# Designing a nanobody against an archaeal MoaD family protein

Target, a MoaD family protein from Archaea: MTSIVFRTFGNISAITKQNQMSMEFEGCTAEDFLNKLIEEFGEDMKKILFPGGSLSDLIFILINGRNIEGLEGLETKIKDGDTVSVLPMTAGG

Starting nanobody (numbered sequentially, not by an antibody scheme): DVQLQESGGGLVQAGGSLRLSCAASGSIDSIIAFGWWRQAPGKEREFVARILRDGVSRLADSVKGRFTISIDSAENTLALQMNRLKPEDTAVYYCFAFDEEEYWGQGTQVTVSS

Predicted structure:
């Protein structure tokens, strides 16, 4: 179990109904965390994160302020106590 | 508070090139990403490209191989190099910056004639 602080923004916060929450998930990667989000919040979350089956170009995932695209992508390891932010670009939406 | 100023738009013939620039000022230390969106008449805004402070970038499939995005952290300027332009690239191009909020420039017109 990996324990983190999950920060939400935009249409993600509309689904979670919170701007920040503590979460635990099995595994240790960004992908494991995103799978936990889909498990917890269902198809609405899945459509935002993976609209075509791969991670949306409009979603930023930050671990302690570092975007996973500059790390190992979905294989990036998350540690206990990390802050994980999921930020959607809505284009003024 | 972030201000963005675009420049470099104009009229160009198909196959030509343009370089757009965007100067960023204000409270920019917290900005996660800079980028470009575009809007053609009668269409929704379309993602073009974005870049992180460490230089990691992503471009829309429609412009991959033709456009390049870069940032000069010392000058706080964002650039979009647009090569092999097509009439379909005609749009108003918006510079944007993103932290937890979206900040937008005024837009610069790019017109590609055949």
């Amino acid at each position: 179990m990996t324990s983190i602080v999950f920060r939400t923004f935009g249409n993600i916060s509309a689904i979670t109904k919170q701007n920040q929450m503590s979460m635990e998930f099995e595994g240790c990667t960004a992908e494991d965390f995103l799978n936990k989000l889909i498990e917890e919040f269902g198809e609405d979350m899945k459509k935002i994160l993976f609209p075509g089956g791969s991670l949306s170009d409009l979603i930023f995932i930050l671990i302690n302020g570092r975007n996973i695209e500059g790390l190992e992508g979905l294989e990036t390891k998350i540690k206990d106590g990390d802050t994980v932010s999921v930020l959607p670009m809505t284009a003024g939406g | 508070d972030v201000q963005l100023q675009e420049s470099g738009g104009g009229l160009v013939q198909a196959g030509g090139s343009l370089r757009l620039s965007c100067a960023a000022s204000g409270s920019i230390d917290s900005i996660i990403a800079f980028g470009w969106w575009r809007q053609a008449p009668g269409k929704e805004r379309e993602f073009v490209a974005r870049i992180l402070r460490d230089g990691v970038s992503r471009l829309a499939d429609s412009v991959k191989g033709r456009f390049t995005i870069s940032i000069d952290s010392a000058e706080n300027t964002l650039a979009l190099q647009m090569n092999r332009l097509k009439p379909e690239d005609t749009a108003v191009y918006y510079c944007f910056a993103f932290d937890e909020e979206e900040y937008w420039g005024q837009g610069t017109q790019v017109t590609v004639s055949s």

Every structure and binding outcome here is a computed prediction, and none comes from an experiment.

## Candidate 1

What does Ile32→Ser/Arg58→Val/Phe96→Asn/Phe98→Met do to the starting nanobody? Ile32, in CDR1, rests on target Phe60 and Leu62, and Arg58, in CDR2, forms salt bridges with target Asp57 and Glu69. In CDR3, Phe96 touches target Met89, while Phe98 covers target Phe60 and Leu87.

Result: The set is predicted to be harmful, and the starting nanobody remains the working design. No reliable bound structure emerges. Giving up hydrophobic surface and charge pairing together may be the cause.

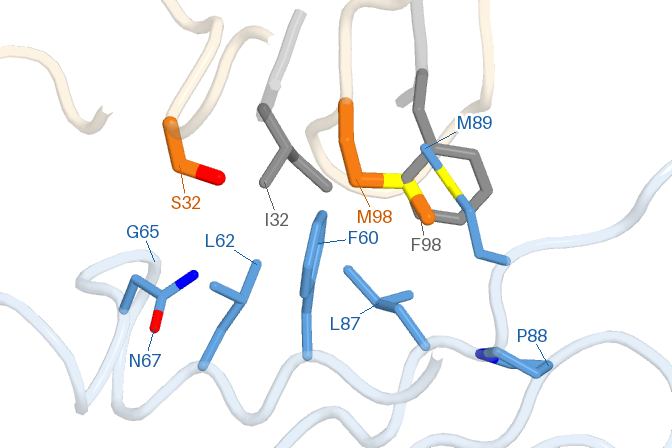
Binder edits Phe98→Met/Ile32→Ser near target Phe60, Leu62 and Leu87, with old side chains gray, new ones orange and target residues blue. Here and below, any dashes link polar atoms that lie close in one sampled model; only those that persist from model to model count as bonds in the text.

## Candidate 2

How does Ile28→Leu/Ser30→Asn/Phe34→Tyr/Glu102→Leu fare? The three CDR1 residues make no lasting contact with the target. Glu102, in CDR3, hydrogen-bonds to the backbone of the target loop at Thr90, Ala91 and Gly92.

Result: Computed binding stays about level, and the edits are dropped. Leu102 lies against target Met89 and Thr90, binder Phe47 reaches target Asp57, and the edited CDR1 residues stay uninvolved. Nonpolar contact may offset the lost hydrogen bonds.

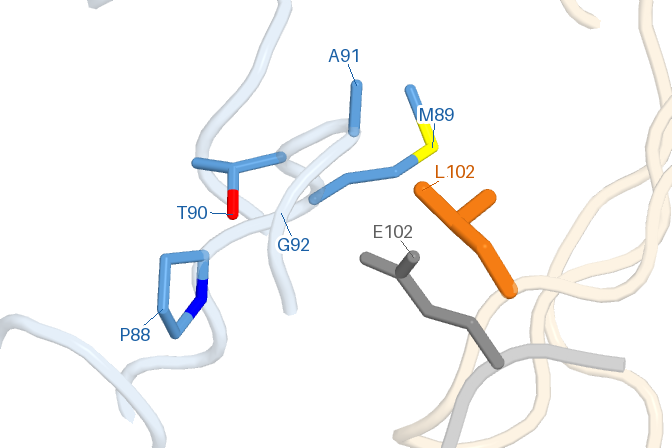
Binder edit Glu102→Leu beside target Met89, Thr90, Ala91 and Gly92.

## Candidate 3

What about Glu102→Met alone? It replaces the carboxylate that bonds to the target's Thr90–Gly92 backbone with a flexible, nonpolar side chain.

Result: Computed binding goes up, and this becomes the working design. Met102 settles against target Met89. Binder Trp37, Phe47 and Phe98 also gain contact with target Thr90, Asp57 and Pro88, respectively. A carboxylate must shed water to bond at an interface, so nonpolar packing may be the better bargain, although leucine brought no gain alongside other edits.

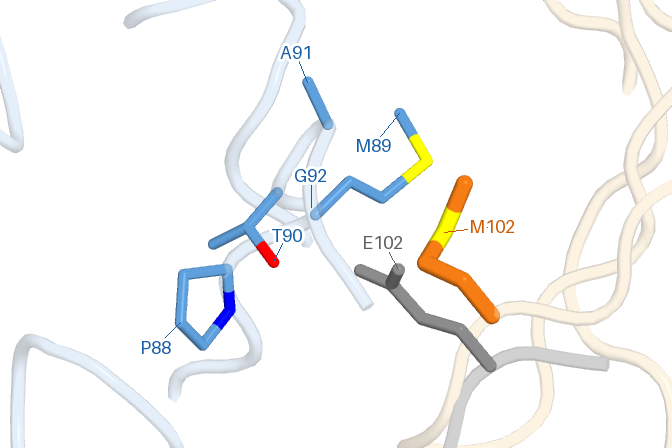
Binder edit Glu102→Met beside the target stretch from Pro88 to Gly92.

## Candidate 4

Where does Leu52→Ile/Asp54→Asn/Arg58→Tyr/Phe98→Met lead? In CDR2, Leu52 now touches target Phe60, Asp54 grazes target Gly70, and Arg58 lies against target Asp57 while pairing with target Glu69. Phe98 covers target Phe60 and Leu87 through Met89.

Result: The combination is predicted to be harmless but no better, so it is set aside. Ile52 touches target Phe60 and Glu69, Tyr58 keeps target Asp57 but loses the salt bridge, and Met98 retains most of the phenylalanine's partners. A few contacts elsewhere lapse. Side chains of broadly similar bulk seem able to stand in here.

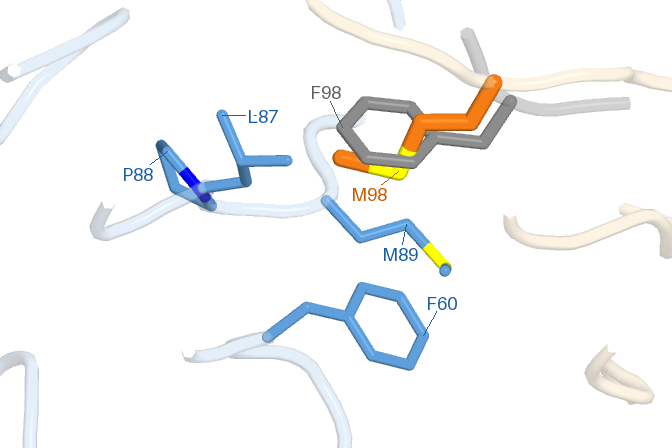
Binder edit Phe98→Met among target Phe60, Leu87, Pro88 and Met89.

## Candidate 5

Does Ser30→Asn matter by itself? This CDR1 serine has no regular partner on the target.

Result: Computed binding is essentially unchanged, and the working design keeps its serine. Asn30 finds no partner either, which probably explains why one small polar residue serves as well as another.

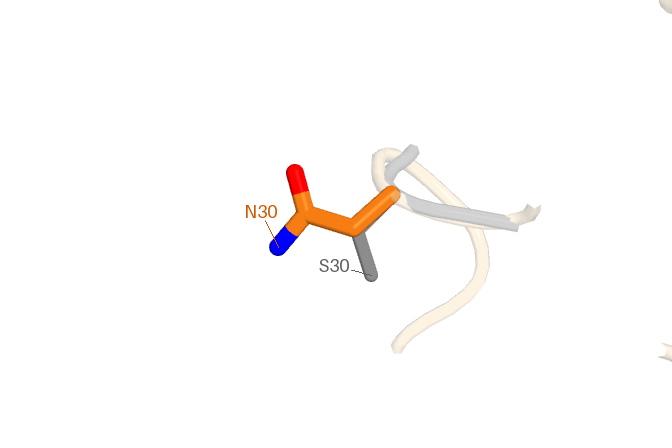
Binder edit Ser30→Asn, with no target residue near enough to be drawn.

## Candidate 6

What follows from Ile32→Leu/Ala33→Tyr/Arg50→Asn/Asp54→Gln? Ile32 and Ala33 in CDR1 and Arg50 in CDR2 all press on target Phe60. Arg50 also forms a salt bridge with target Glu69, and Asp54 brushes target Gly70.

Result: Computed binding goes down sharply, and the edits are discarded. The complex cannot be modelled with confidence. Tyrosine may not fit where alanine did, and asparagine lacks arginine's reach and charge, but neither effect is isolated.

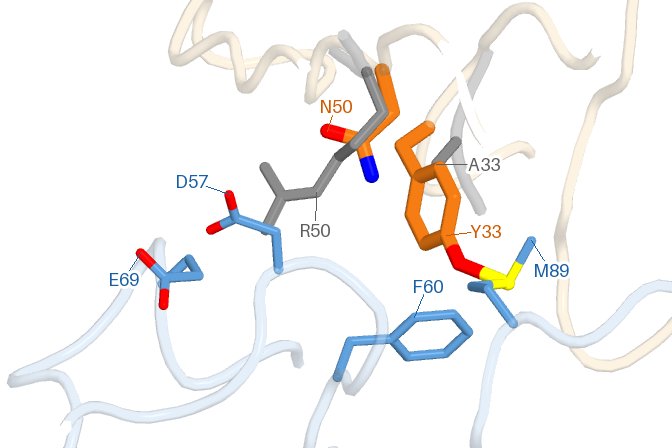
Binder edits Arg50→Asn/Ala33→Tyr with target Asp57, Phe60, Glu69 and Met89.

## Candidate 7

What does Phe34→Tyr/Asp54→Ser/Val56→Ile/Ser57→Ala bring? Phe34 in CDR1 and Ser57 in CDR2 do not steadily engage the target. Asp54 and Val56 only skim a target helix, at Gly70 and Glu69 respectively.

Result: The set is predicted to be helpful, and all four edits enter the working design. Ile56 rests against target Glu69, the other three have no stable contact, and binder Phe98 lets go of target Pro88. Isoleucine's extra carbon may fill a gap, and removing Asp54 may ease repulsion from the target's glutamate. The credit cannot be divided.

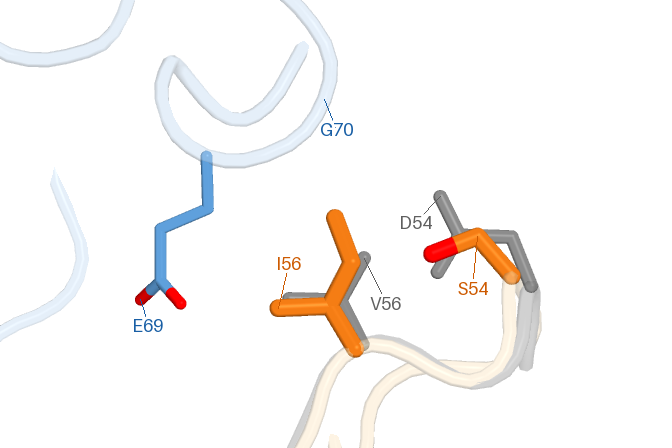
Binder edits Val56→Ile/Asp54→Ser beside target Glu69 and Gly70.

## Candidate 8

How does the nanobody respond to Ile28→Leu/Ser30→Asn/Arg53→Pro/Phe98→Tyr? Ile28 and Ser30 in CDR1 and Arg53 in CDR2 hold no steady contact. Phe98 sits on target Phe60, Leu87 and Met89.

Result: Computed binding goes up, and the working design takes on all four edits. Tyr98 keeps the ring's contacts and adds a hydrogen bond to the backbone of target Pro88. That is a plausible source of the gain, though the other edits, still without contacts, could act through loop shape.

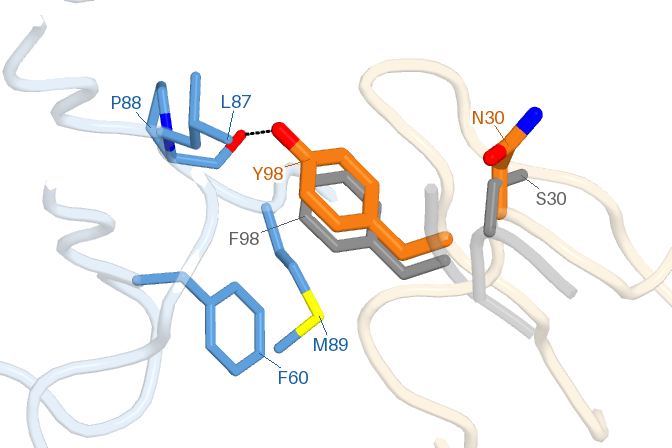
Binder edits Phe98→Tyr/Ser30→Asn with target Phe60, Leu87, Pro88 and Met89.

## Candidate 9

What happens when Ile56→Val/Ala57→Ser/Tyr98→Phe/Met102→Glu restores four starting residues? Ile56 touches target Glu69, and Ala57 has no partner. Tyr98 bonds to target Pro88 from its hydrophobic seat, and Met102 lies on target Met89.

Result: The reversal is predicted to be very harmful and is not kept. Val56 hardly reaches target Glu69, Phe98 cannot make the hydrogen bond, and binder Arg58 loses its salt bridge to target Glu69. Glu102 regains its bonds to the target loop, which apparently do not compensate.

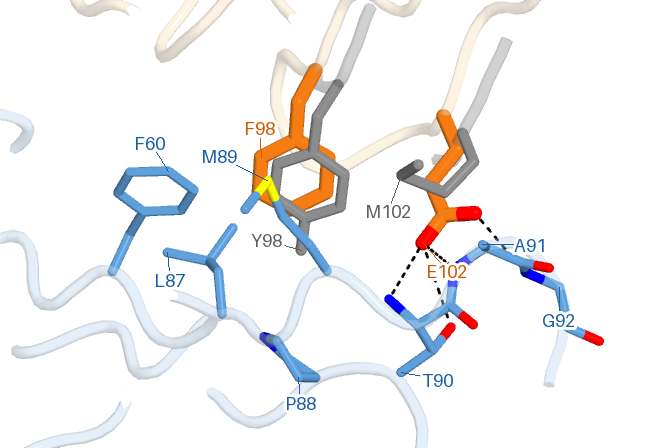
Binder edits Tyr98→Phe/Met102→Glu with target Phe60 and the stretch from Leu87 to Gly92.

## Candidate 10

What does Tyr98→Ser do on its own? It keeps a hydroxyl but removes the ring that lies on target Phe60, Leu87 and Met89.

Result: Computed binding goes down steeply, so Tyr98 stays. Ser98 makes no lasting contact, and in CDR2, Leu52 and Ile56 slip off target Phe60 and Glu69. Serine is probably too short either to cover the hydrophobic patch or to reach the backbone of target Pro88.

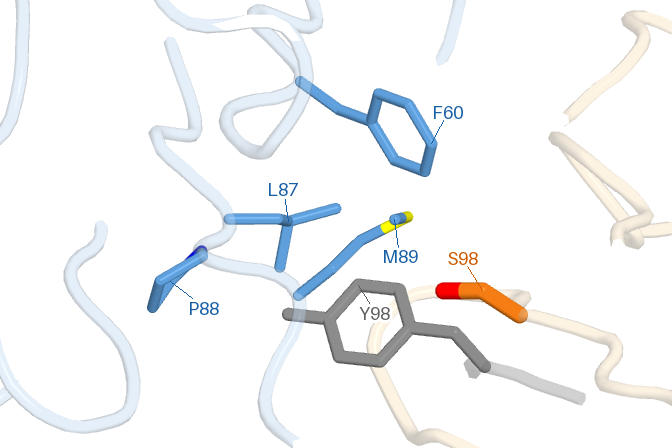
Binder edit Tyr98→Ser facing target Phe60, Leu87, Pro88 and Met89.

## Candidate 11

How does Leu52→Ile/Arg58→Ser/Phe96→Asp/Tyr98→Asp turn out? Leu52 now spans target Phe60, Asn67 and Glu69, and Arg58 pairs with target Asp57 and Glu69. Phe96 and Tyr98 both touch target Met89.

Result: These edits are predicted to be severely harmful, and none is carried forward. No trustworthy binding arrangement is found. Carboxylates are poor partners for the target's hydrophobic patch, and losing Arg58 may add to the cost.

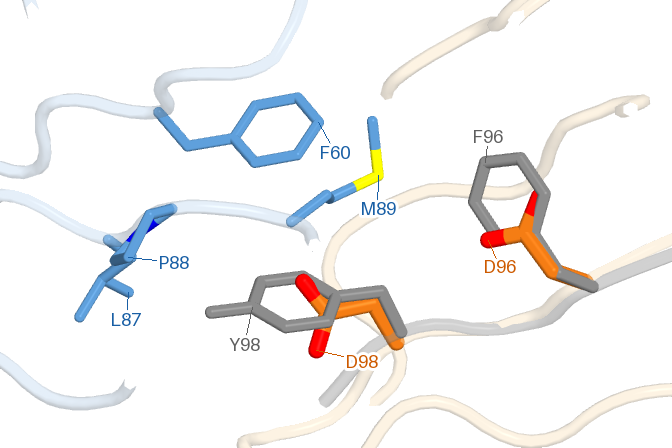
Binder edits Tyr98→Asp/Phe96→Asp, overlaid on the working design's pose, near target Phe60, Leu87 and Met89.

## Candidate 12

What is the effect of Met102→Asn? The side chain resting on target Met89 becomes shorter and polar, though still uncharged.

Result: Computed binding goes down, and the methionine stays. Asn102 hydrogen-bonds to the backbone of target Thr90 but leaves target Met89, and the binder's framework Arg45 loses target Ala91. As with glutamate, bonding to this loop seems worth less than methionine's packing.

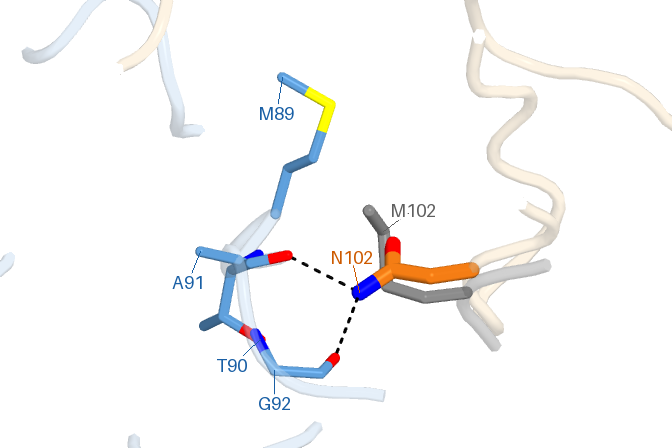
Binder edit Met102→Asn beside target Met89, Thr90, Ala91 and Gly92.

## Candidate 13

What does Leu52→Tyr change? Leu52 sits among target Phe60, Asn67 and Glu69, a mix of aromatic and polar neighbors, and tyrosine brings both a ring and a hydroxyl.

Result: The edit is predicted to be strongly harmful, so Leu52 remains. Tyr52 keeps those neighbors and adds hydrogen bonds to target Asn67 and Glu69, while binder Trp37 gains target Met89. The contacts do not explain the drop; crowding or the cost of burying polar groups might.

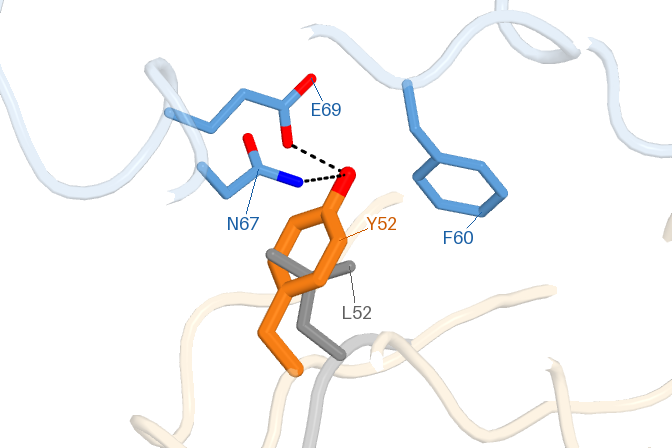
Binder edit Leu52→Tyr among target Phe60, Asn67 and Glu69.

## Candidate 14

What comes of Arg50→Pro/Leu52→Met/Tyr98→Met/Met102→Pro? Arg50, Leu52 and Tyr98 all touch target Phe60, and Arg50 also pairs with target Glu69. Met102 joins Arg50 and Tyr98 against target Met89.

Result: Computed binding goes down a long way, and the working design stands. The bound position is too uncertain to read contacts from. The prolines remove long side chains and may distort the backbone. Methionine at binder position 98 was tolerated in candidate 4, so it is unlikely to be the whole cause.

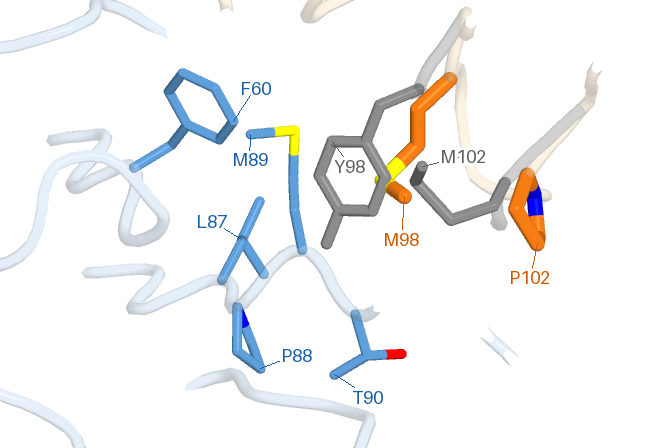
Binder edits Tyr98→Met/Met102→Pro, superimposed on the working design's pose, near target Phe60, Leu87, Met89 and Thr90.

## Candidate 15

How does Leu52→Ile/Ile56→His/Tyr98→His/Glu100→Pro compare? Leu52 and Ile56 both meet target Glu69, and Leu52 and Tyr98 both meet target Phe60. Glu100, in CDR3, forms a salt bridge with target Arg7 and leans on target Phe9 and Leu87.

Result: The group is predicted to be highly harmful and is left behind. His56 bonds to the backbone of target Glu69, but Ile52 loses target Phe60, His98 loses target Leu87 and Pro88, and Pro100 keeps only target Leu87. Thinner hydrophobic cover and the missing salt bridge may both contribute.

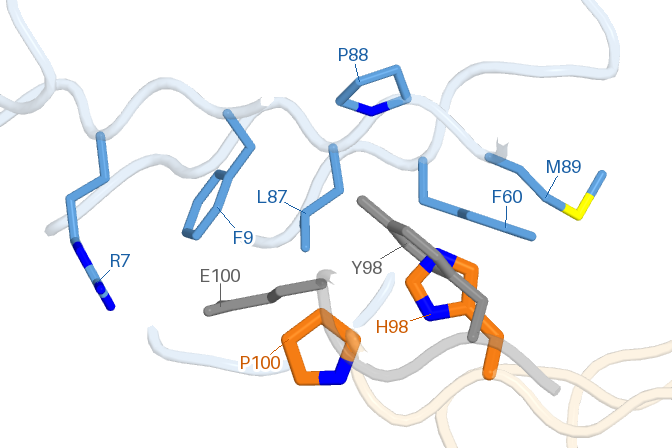
Binder edits Tyr98→His/Glu100→Pro with target Arg7, Phe9, Phe60 and Leu87.

## Candidate 16

What does Arg50→Asn/Ile56→Asn/Arg58→Met/Leu59→Ile do to CDR2? Arg50, Ile56 and Arg58 all converge on target Glu69. Arg58 also pairs with target Asp57, which Leu59 just brushes.

Result: Computed binding goes down heavily, and the edits are not adopted. No dependable complex is predicted. Removing both arginines probably leaves this acidic part of the target without countercharge.

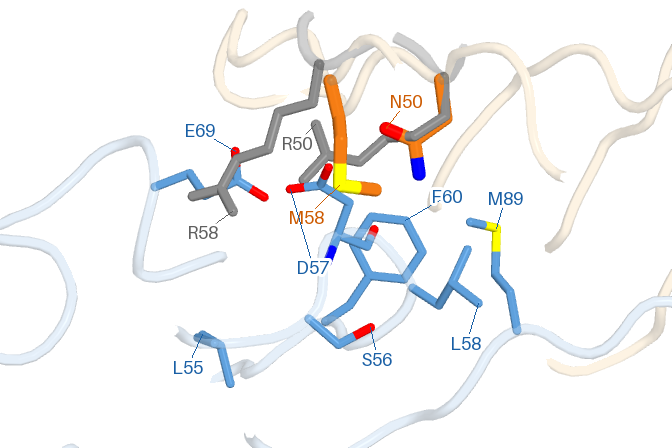
Binder edits Arg58→Met/Arg50→Asn, placed on the working design's pose, near target Asp57, Phe60 and Glu69.

## What the target wants

The best design is candidate 8, which also carries the edits of candidates 3 and 7. Its modelled interface is confident, and its predicted binding is far better than the starting nanobody's.

Final sequence: DVQLQESGGGLVQAGGSLRLSCAASGSLDNIIAYGWWRQAPGKEREFVARILPSGIARLADSVKGRFTISIDSAENTLALQMNRLKPEDTAVYYCFAYDEEMYWGQGTQVTVSS

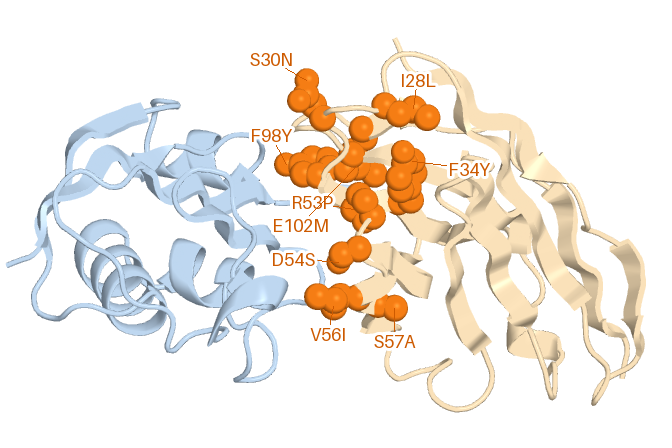
The whole final complex, with the target pale blue, the binder pale orange and side chains that differ from the start as orange spheres.

The predictions favor covering the target's hydrophobic patch of Phe60, Leu87 and Met89. Binder position 98 needs a large side chain with ample nonpolar surface, and the best design uses tyrosine, which also bonds to the backbone of target Pro88. Methionine suits binder position 102, and a medium aliphatic residue such as leucine suits 52. Binder Ile32, Ala33 and Phe96 extend the cover, while framework Trp37, Arg45, Phe47 and Trp104 meet the target loops around Leu58 and Ala91.

Around that patch, the favored design matches charges: binder Arg50 with target Glu69, binder Arg58 with target Asp57 and Glu69, and binder Glu100 with target Arg7. Binder Ile56 also rests against target Glu69. None of these positions was edited alone, and tyrosine at 58 was tolerated in one combination.

The predictions argue against a small polar residue at binder position 98, glutamate or asparagine at 102, and tyrosine at 52. Combinations that remove Arg50 or strip several hydrophobic contacts also fare poorly. On this target, an added hydrogen bond appears most useful when the existing packing and fit are preserved.